Side-chain swaps in a minibinder against an ArsR family regulatory protein

The surface that this binder covers is helical. On the target, an ArsR family regulatory protein from Bacteroidota, it joins a patch near the N terminus to a long stretch near the C terminus, where leucines and aromatic rings lie among serines and charged side chains.

Target sequence: MNDVFKAIADPTRREILLILAKGSENVNTIAEKFNMSRPAVSKHIKILAESNLVRLEQDITDSRQRNCFAQLEALHEVSAYLSKLEAFWDGKLGGLENFLKKERNS

The binder has 71 residues and lays two helices along this surface.

Starting sequence: DLLEEAESLLSEAQSINREKKSILEEGENSPEGESALQAAIFSNLELNKIFFAVFKELMEVIKEIIHHNHH

Co-folded model of the target and the binder:
Amino acid sequence: MNDVFKAIADPTRREILLILAKGSENVNTIAEKFNMSRPAVSKHIKILAESNLVRLEQDITDSRQRNCFAQLEALHEVSAYLSKLEAFWDGKLGGLENFLKKERNS
Amino acid sequence: DLLEEAESLLSEAQSINREKKSILEEGENSPEGESALQAAIFSNLELNKIFFAVFKELMEVIKEIIHHNHH
């Protein structure tokens, strides 16, 4: 749970996931698209893989290359958690609404 | 009027929270699958930034109401 939120908190990792949602890419291609060094991209990919948002497979034609695939089913847990937070905030805002109604009537 | 300002900020925060909920529901129910859910989640996270800025401002006004001896 916490790993997925950490993984998508970074704007670059969110952009990487948007690209991968359209189709798999190898790490070198991702680096070129973001004008980033391969080590920098690999760090982002590692974080995404640790959170199960991405999986890596060796390229069939070049074993030095790894292909990245999005695993978007993990996002349902994020959605459920965000929905719980929204319910919590509904409650908090309702309490503040009651406070303000009391102040208006004083 | 501090009270009017607080009521306006509260209404804005409630509206943003409703939009965050609506976006997630649309993404979960989208026929376009999990890529729509991904986009919905990312939009929700951006709305959270706005929500917390509004909520922070609301709390500052509420503190002022409490401190300035509303009678």
């Amino acid at each position: 749970m916490n790993d997925v939120f950490k993984a998508i908190a970074d704007p670059t990792r969110r952009e990487i996931l948007l690209i991968l949602a359209k189709g798999s890419e190898n790490v070198n291609t991702i680096a070129e698209k973001f004008n980033m060094s391969r080590p920098a991209v690999s760090k982002h990919i590692k974080i995404l893989a640790e959170s199960n948002l991405v999986r890596l497979e060796q390229d069939i034609t070049d074993s030095r290359q790894r292909n990245c695939f999005a695993q978007l089913e993990a996002l349902h847990e994020v959605s459920a958690y965000l929905s719980k937070l929204e319910a919590f905030w509904d409650g908090k805002l309702g309490g503040l609404e009651n406070f303000l109604k009391k102040e208006r009537n004083s | 009027d501090l009270l009017e300002e607080a009521e306006s900020l509260l209404s804005e925060a409630q509206s943003i929270n409703r939009e965050k909920k609506s976006i997630l529901e649309e993404g979960e129910n989208s026929p376009e699958g999990e890529s729509a859910l991904q986009a919905a989640i990312f939009s929700n996270l951006e709305l959270n930034k706005i929500f917390f800025a509004v909520f922070k401002e609301l709390m500052e006004v509420i503190k002022e109401i409490i401190h300035h001896n509303h009678h």

All structures and effects described here come from computation, with outcomes judged by scoring the modelled interface rather than by experiment. Each mutant is made from the best design so far and compared with it. Swaps are always in the binder, and the partners they contact are in the target.

Mutant 1. With A6D, N17K and L24H, predicted affinity decreases sharply. No reliable pose emerges, so only the old contacts offer clues. Binder A6 and L24 rest on target L100 and L82, while N17 hydrogen-bonds to D90 and the backbone of E86. Polar groups probably suit those leucines poorly, but no single swap can be blamed.

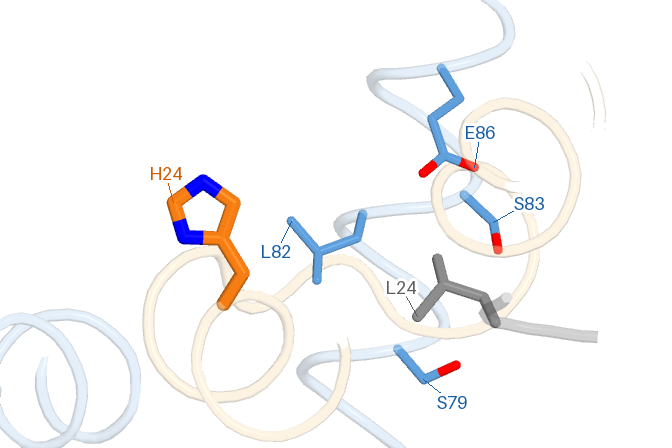
L24H, laid onto the earlier pose, with the old side chain gray, the new one orange and target S79, L82, S83 and E86 blue. Each close-up shows one of several predicted models, with close polar atoms joined by dashes; only those that persist from model to model count as bonds in the text.

Mutant 2. L10I, E34W and L58Y bring a large decrease in predicted affinity, and the binder cannot be placed with confidence. Beforehand, binder L10 nestles among target L93, L96, E97 and L100, E34 hydrogen-bonds to H76, and L58 meets L96. Altered branching or the two bulky rings may spoil this fit.

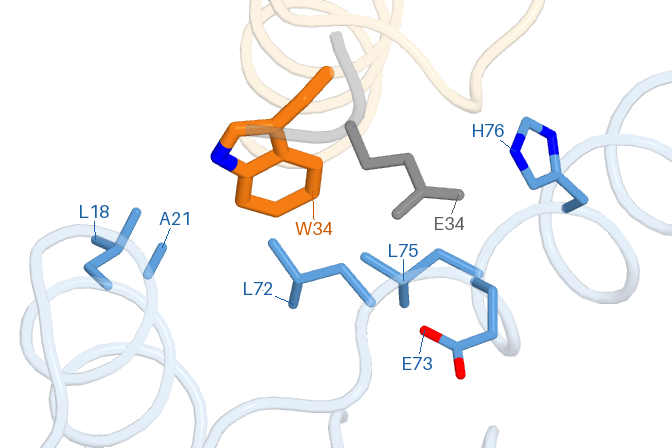
E34W, superimposed on the earlier pose, near target L72, E73 and H76.

Mutant 3. K21R, K49Y and I65V leave predicted affinity about the same. The new arginine forms a salt bridge with target D90, the tyrosine removes a positive charge near R14, and the valine retains contact with E103. The improved charge pairing yields no net gain, and the starting design is kept.

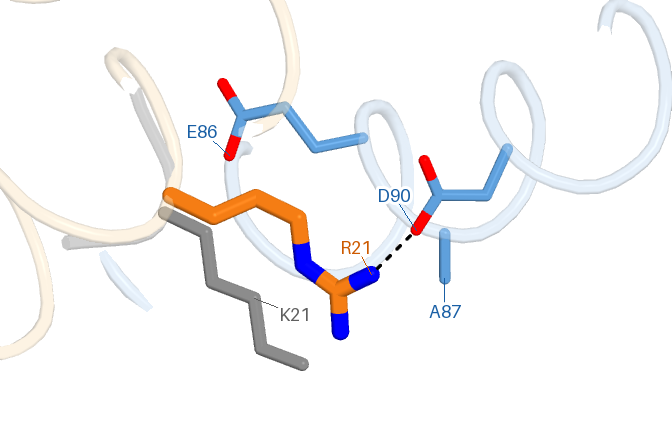
K21R beside target E86, A87 and D90.

Mutant 4. After A40G, F55Y and H71Q, predicted affinity is essentially unchanged. Binder positions 40 and 71 have no lasting contact with the target, and tyrosine lies against W89 and L93 as phenylalanine does. These swaps are not carried forward.

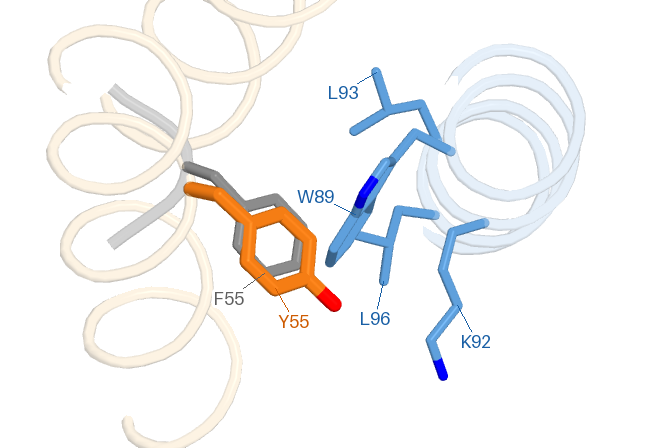
F55Y with target W89, K92, L93 and L96.

Mutant 5. Combining D1L, L10R and Q14I decreases predicted affinity greatly and leaves the pose uncertain. Arginine would bring a charge into the leucine-rich patch around binder L10, while isoleucine cannot reproduce the hydrogen bond from binder Q14 to target E97. Either could matter more than replacing D1, which only grazes R104.

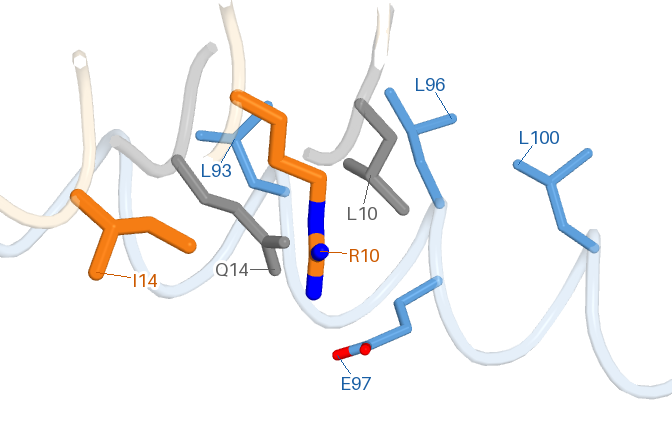
L10R and Q14I, overlaid on the earlier pose, with target L93, L96, E97 and L100.

Mutant 6. N17H, E34D and L45I together increase predicted affinity. Histidine hydrogen-bonds to target E86 and D90, and its ring also reaches W89 and L93, which seems apt for a site where acidic and hydrophobic residues meet. The shorter D34 keeps the hydrogen bond to target H76 and now packs against it, while I45 stays on I8 and exchanges L82 for R14. The credit cannot be divided, and all three swaps enter the best design so far.

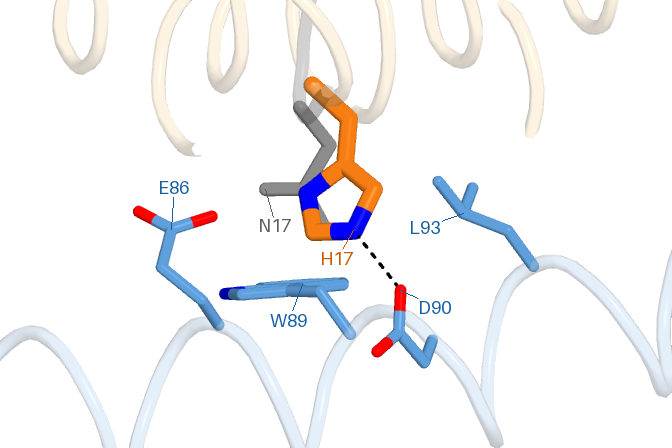
N17H among target E86, W89, D90 and L93.

Mutant 7. A13M, K49R and F52L make little difference to predicted affinity. Methionine reaches target L93, leucine gives up most of the contact with W89, and arginine finds no steady partner. Gain and loss may cancel, and none of the swaps is kept.

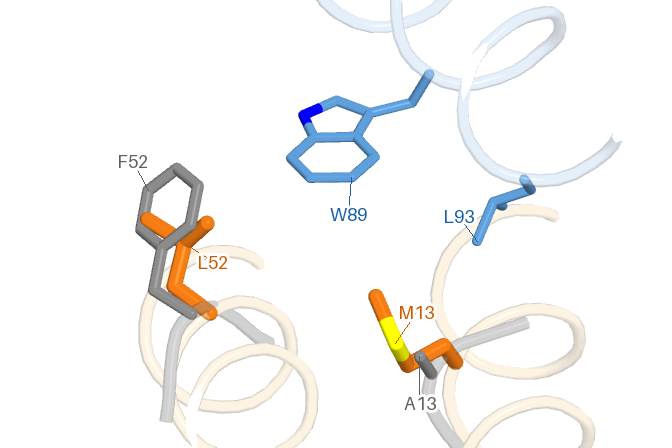
A13M and F52L near target W89 and L93.

Mutant 8. With K49Y alone, predicted affinity holds steady. Tyrosine removes the like charge beside target R14 but only brushes A9. The apparent repulsion therefore seems to cost little, and lysine stays.

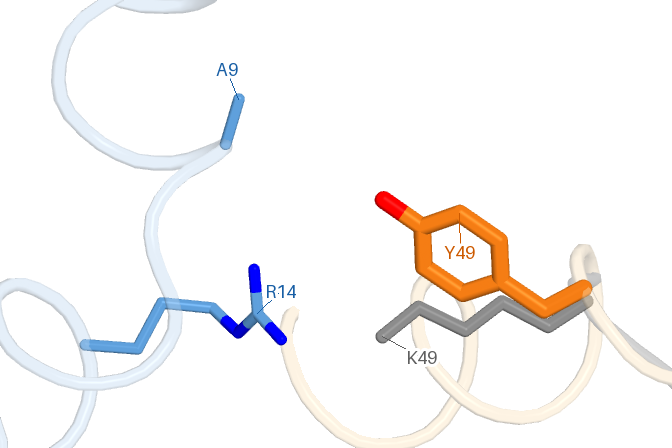
K49Y alongside target A9 and R14.

Mutant 9. I41Y, N44R and N69R cause a steep decrease in predicted affinity. Binder I41 fits against target L75, V78, S79 and L82, whereas tyrosine retains only L75 and S79. The arginines form salt bridges with E86 and E103, although binder H17 loses its hydrogen bond to E86. The new polar contacts plausibly fail to repay the lost hydrophobic packing.

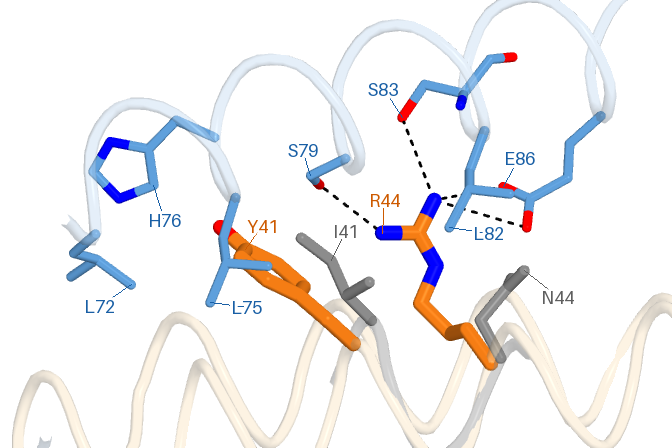
I41Y and N44R facing target L75, S79, L82, S83 and E86.

Mutant 10. When L10R, S35W and F42Q are combined, predicted affinity decreases drastically, and no dependable pose results. Two hydrophobic contacts are at stake: binder L10 on the target's leucine patch, and F42 on I8, R14 and L18. Polar replacements probably weaken both, while the effect of tryptophan near target L72 is unknown.

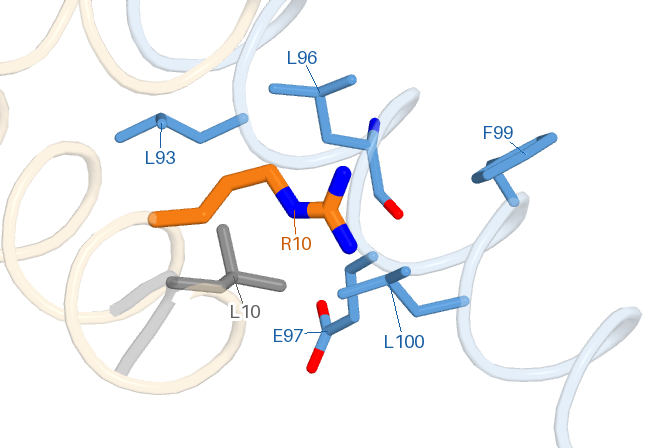
L10R, placed on the earlier pose, with target L93, L96, E97 and L100.

Mutant 11. Q38R, F55A and I66L decrease predicted affinity. Arginine loses the glutamine's hydrogen bond to the backbone of target L17, along with packing on L17, L18 and L72. Alanine keeps W89 but no longer reaches K92, L93 or L96, and leucine still meets F99. The first two swaps look the likelier causes.

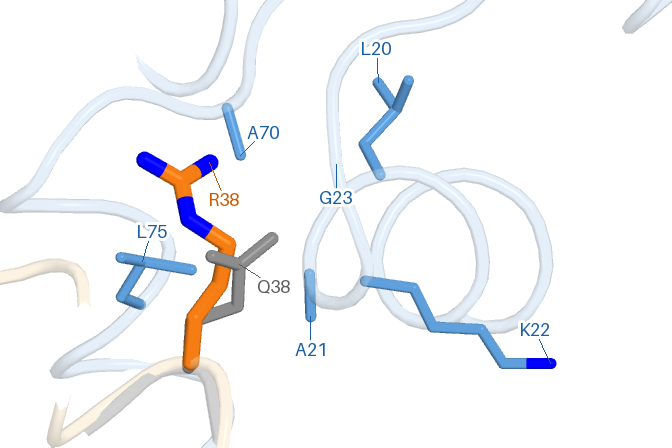
Q38R, with the old binder laid onto the new pose, near target L20, A21 and L75.

Mutant 12. The single swap M59I has no appreciable effect on predicted affinity and is not retained. The branched side chain hardly reaches target L96, suggesting that methionine's contact there contributes little.

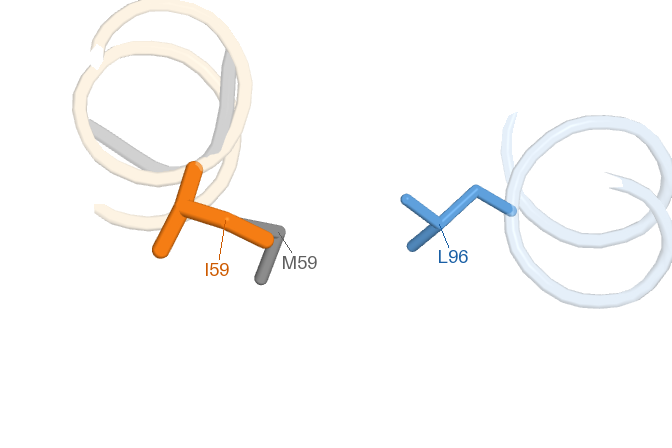
M59I next to target L96.

Mutant 13. For D34V, F51M and F55W, the result is a decrease in predicted affinity. Valine cannot hydrogen-bond to target H76, and methionine keeps W89 but loses L93. Tryptophan, despite its size, loses the contacts that binder F55 makes with K92 and L96. Any of these losses could contribute.

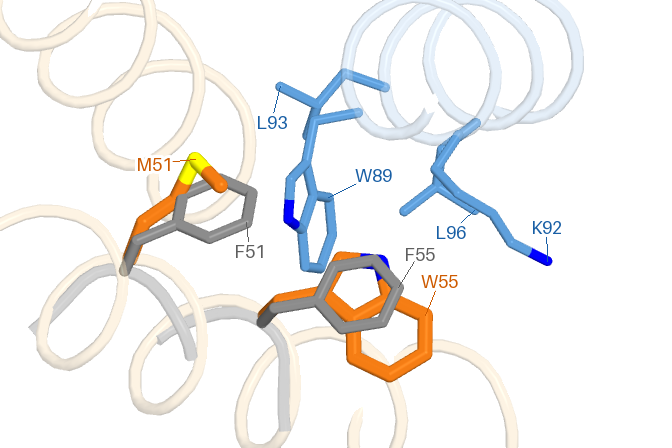
F55W and F51M opposite target W89, K92, L93 and L96.

Mutant 14. E28R, on its own, increases predicted affinity. Glutamate already hydrogen-bonds to target S79 and S83. Arginine keeps both partners and adds a bond to the S79 backbone and a salt bridge with E86. Binder H17 and K20 give up their bonds to E86, but a long cationic donor apparently serves this patch well enough to outweigh that. The mutant becomes the best design so far.

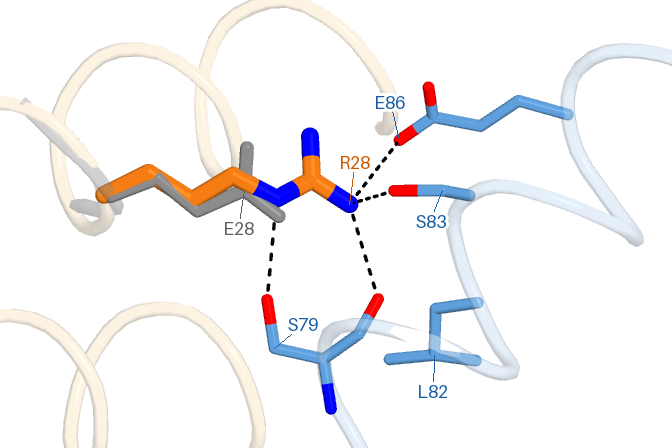
E28R with target S79, L82, S83 and E86.

Mutant 15. With H17R, predicted affinity decreases. Arginine preserves the histidine's packing partners and forms salt bridges with target E86 and D90, so its own contacts do not explain the result. Along the same helix, however, binder E7, L10 and Q14 lose packing on target L100, L96 and L93, respectively. The longer side chain may disturb how that helix sits.

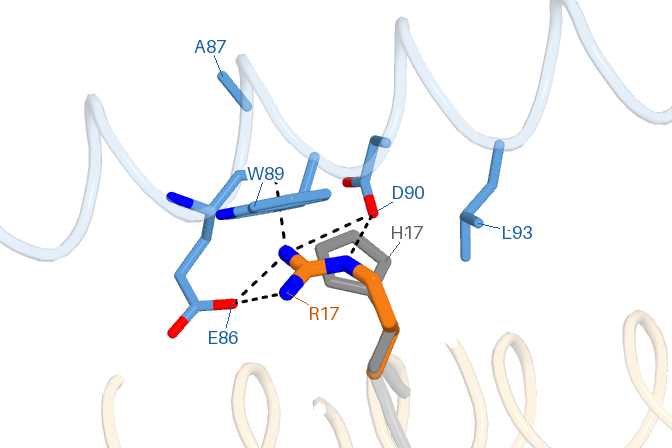
H17R amid target E86, W89, D90 and L93.

Mutant 16. R28S, L37H and F51V lead to a decrease in predicted affinity. Serine loses all of the arginine's bonds to target S79, S83 and E86, histidine only skims S79, and valine falls short of L93. Given mutant 14, losing the arginine is probably part of the cost.

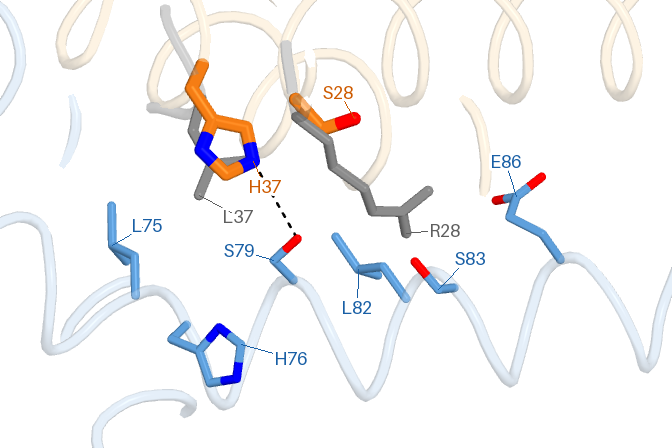
R28S and L37H near target H76, S79, S83 and E86.

Mutant 17. With S11A, N44D and F55Y, predicted affinity increases, and all three swaps are carried forward. The contacts offer no clear reason. Binder position 11 has no steady partner, position 44 scarcely meets target L82 before or after, and tyrosine keeps W89 and K92 while losing L93 and L96. F55Y also appears in the neutral mutant 4 and is never tested alone.

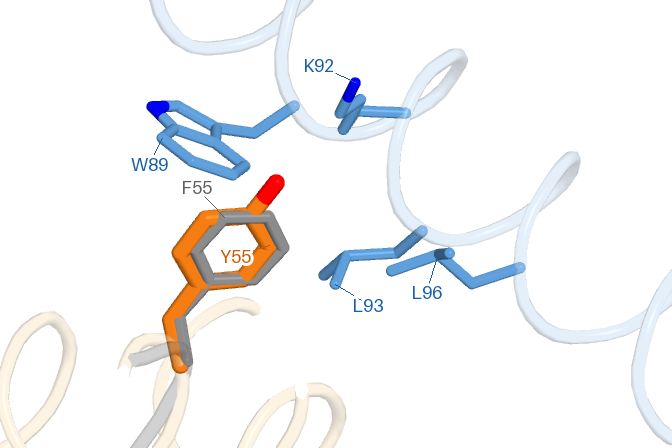
F55Y beside target W89, K92, L93 and L96.

Mutant 18. Introducing E7Q, R28M and D34E decreases predicted affinity. Glutamine replaces a salt bridge to target R104 with a hydrogen bond, and methionine touches S79 without any of the arginine's polar bonds. Glutamate keeps the bond to H76 but now packs against the like-charged E73. Poorer electrostatic matching is a plausible common thread.

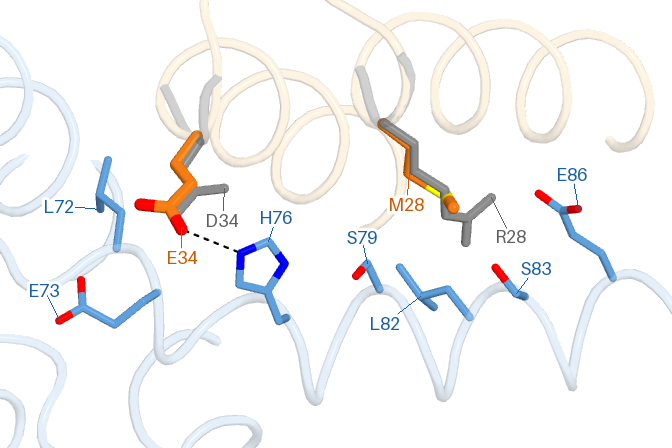
D34E and R28M with target E73, H76, S79, S83 and E86.

Mutant 19. I45Q alone produces a large decrease in predicted affinity. Isoleucine lies against target I8 and R14, whereas glutamine keeps I8, hydrogen-bonds to its backbone and loses R14. That bond probably cannot pay for withdrawing an amide from water. With leucine also accommodated here, the site appears to prefer a nonpolar side chain.

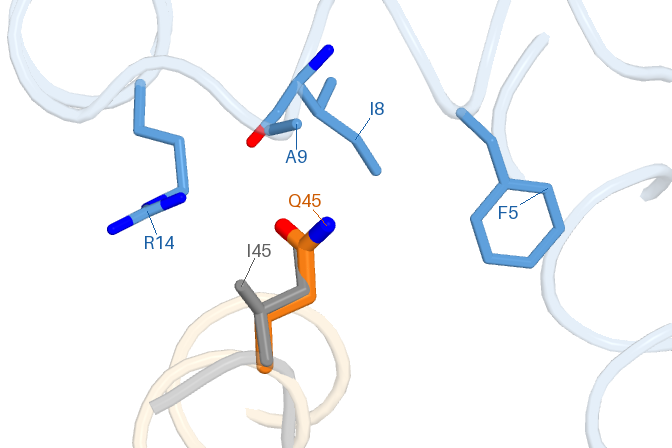
I45Q among target F5, I8, A9 and R14.

The best design overall is mutant 17, which differs from the start by S11A, N17H, E28R, E34D, N44D, L45I and F55Y. Its predicted affinity is far higher than that of the starting design, and its interface is modelled with confidence.

Final sequence: DLLEEAESLLAEAQSIHREKKSILEEGRNSPEGDSALQAAIFSDIELNKIFFAVYKELMEVIKEIIHHNHH

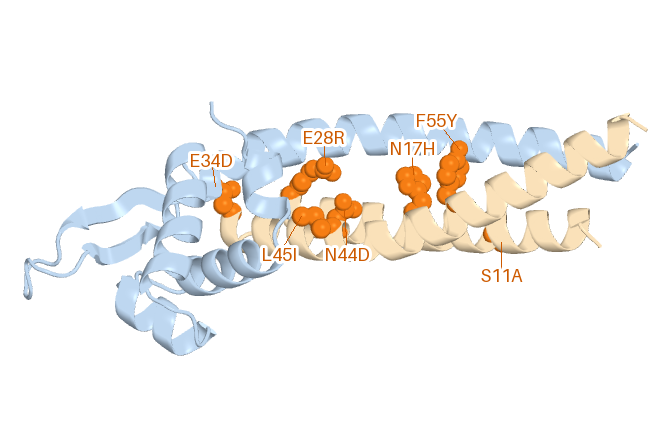
The whole final complex, with the target pale blue, the binder pale orange and the side chains that differ from the start as orange spheres.

Against this target, the predictions favor well-fitted hydrophobic packing along both binder helices. The clearest case is an aliphatic side chain at position 45, against target I8. Evidence from combined swaps also supports keeping binder L10 on the leucine patch, I41 on V78 and L82, F42 on the N-terminal patch, and aromatic rings beside W89, with phenylalanine at 51 and phenylalanine or tyrosine at 55.

Among polar contacts, they favor arginine at binder position 28, spanning target S79, S83 and E86, and histidine over arginine at 17, beside W89 and D90. With less certainty, they support aspartate at 34 for target H76 and glutamine at 38 for the backbone of L17. Binder positions 49 and 59 tolerate the swaps tried. The changes to avoid are polar groups at the hydrophobic anchors, side chains too small to reach their partners, and bulkier residues or extra salt bridges that come at the expense of existing packing.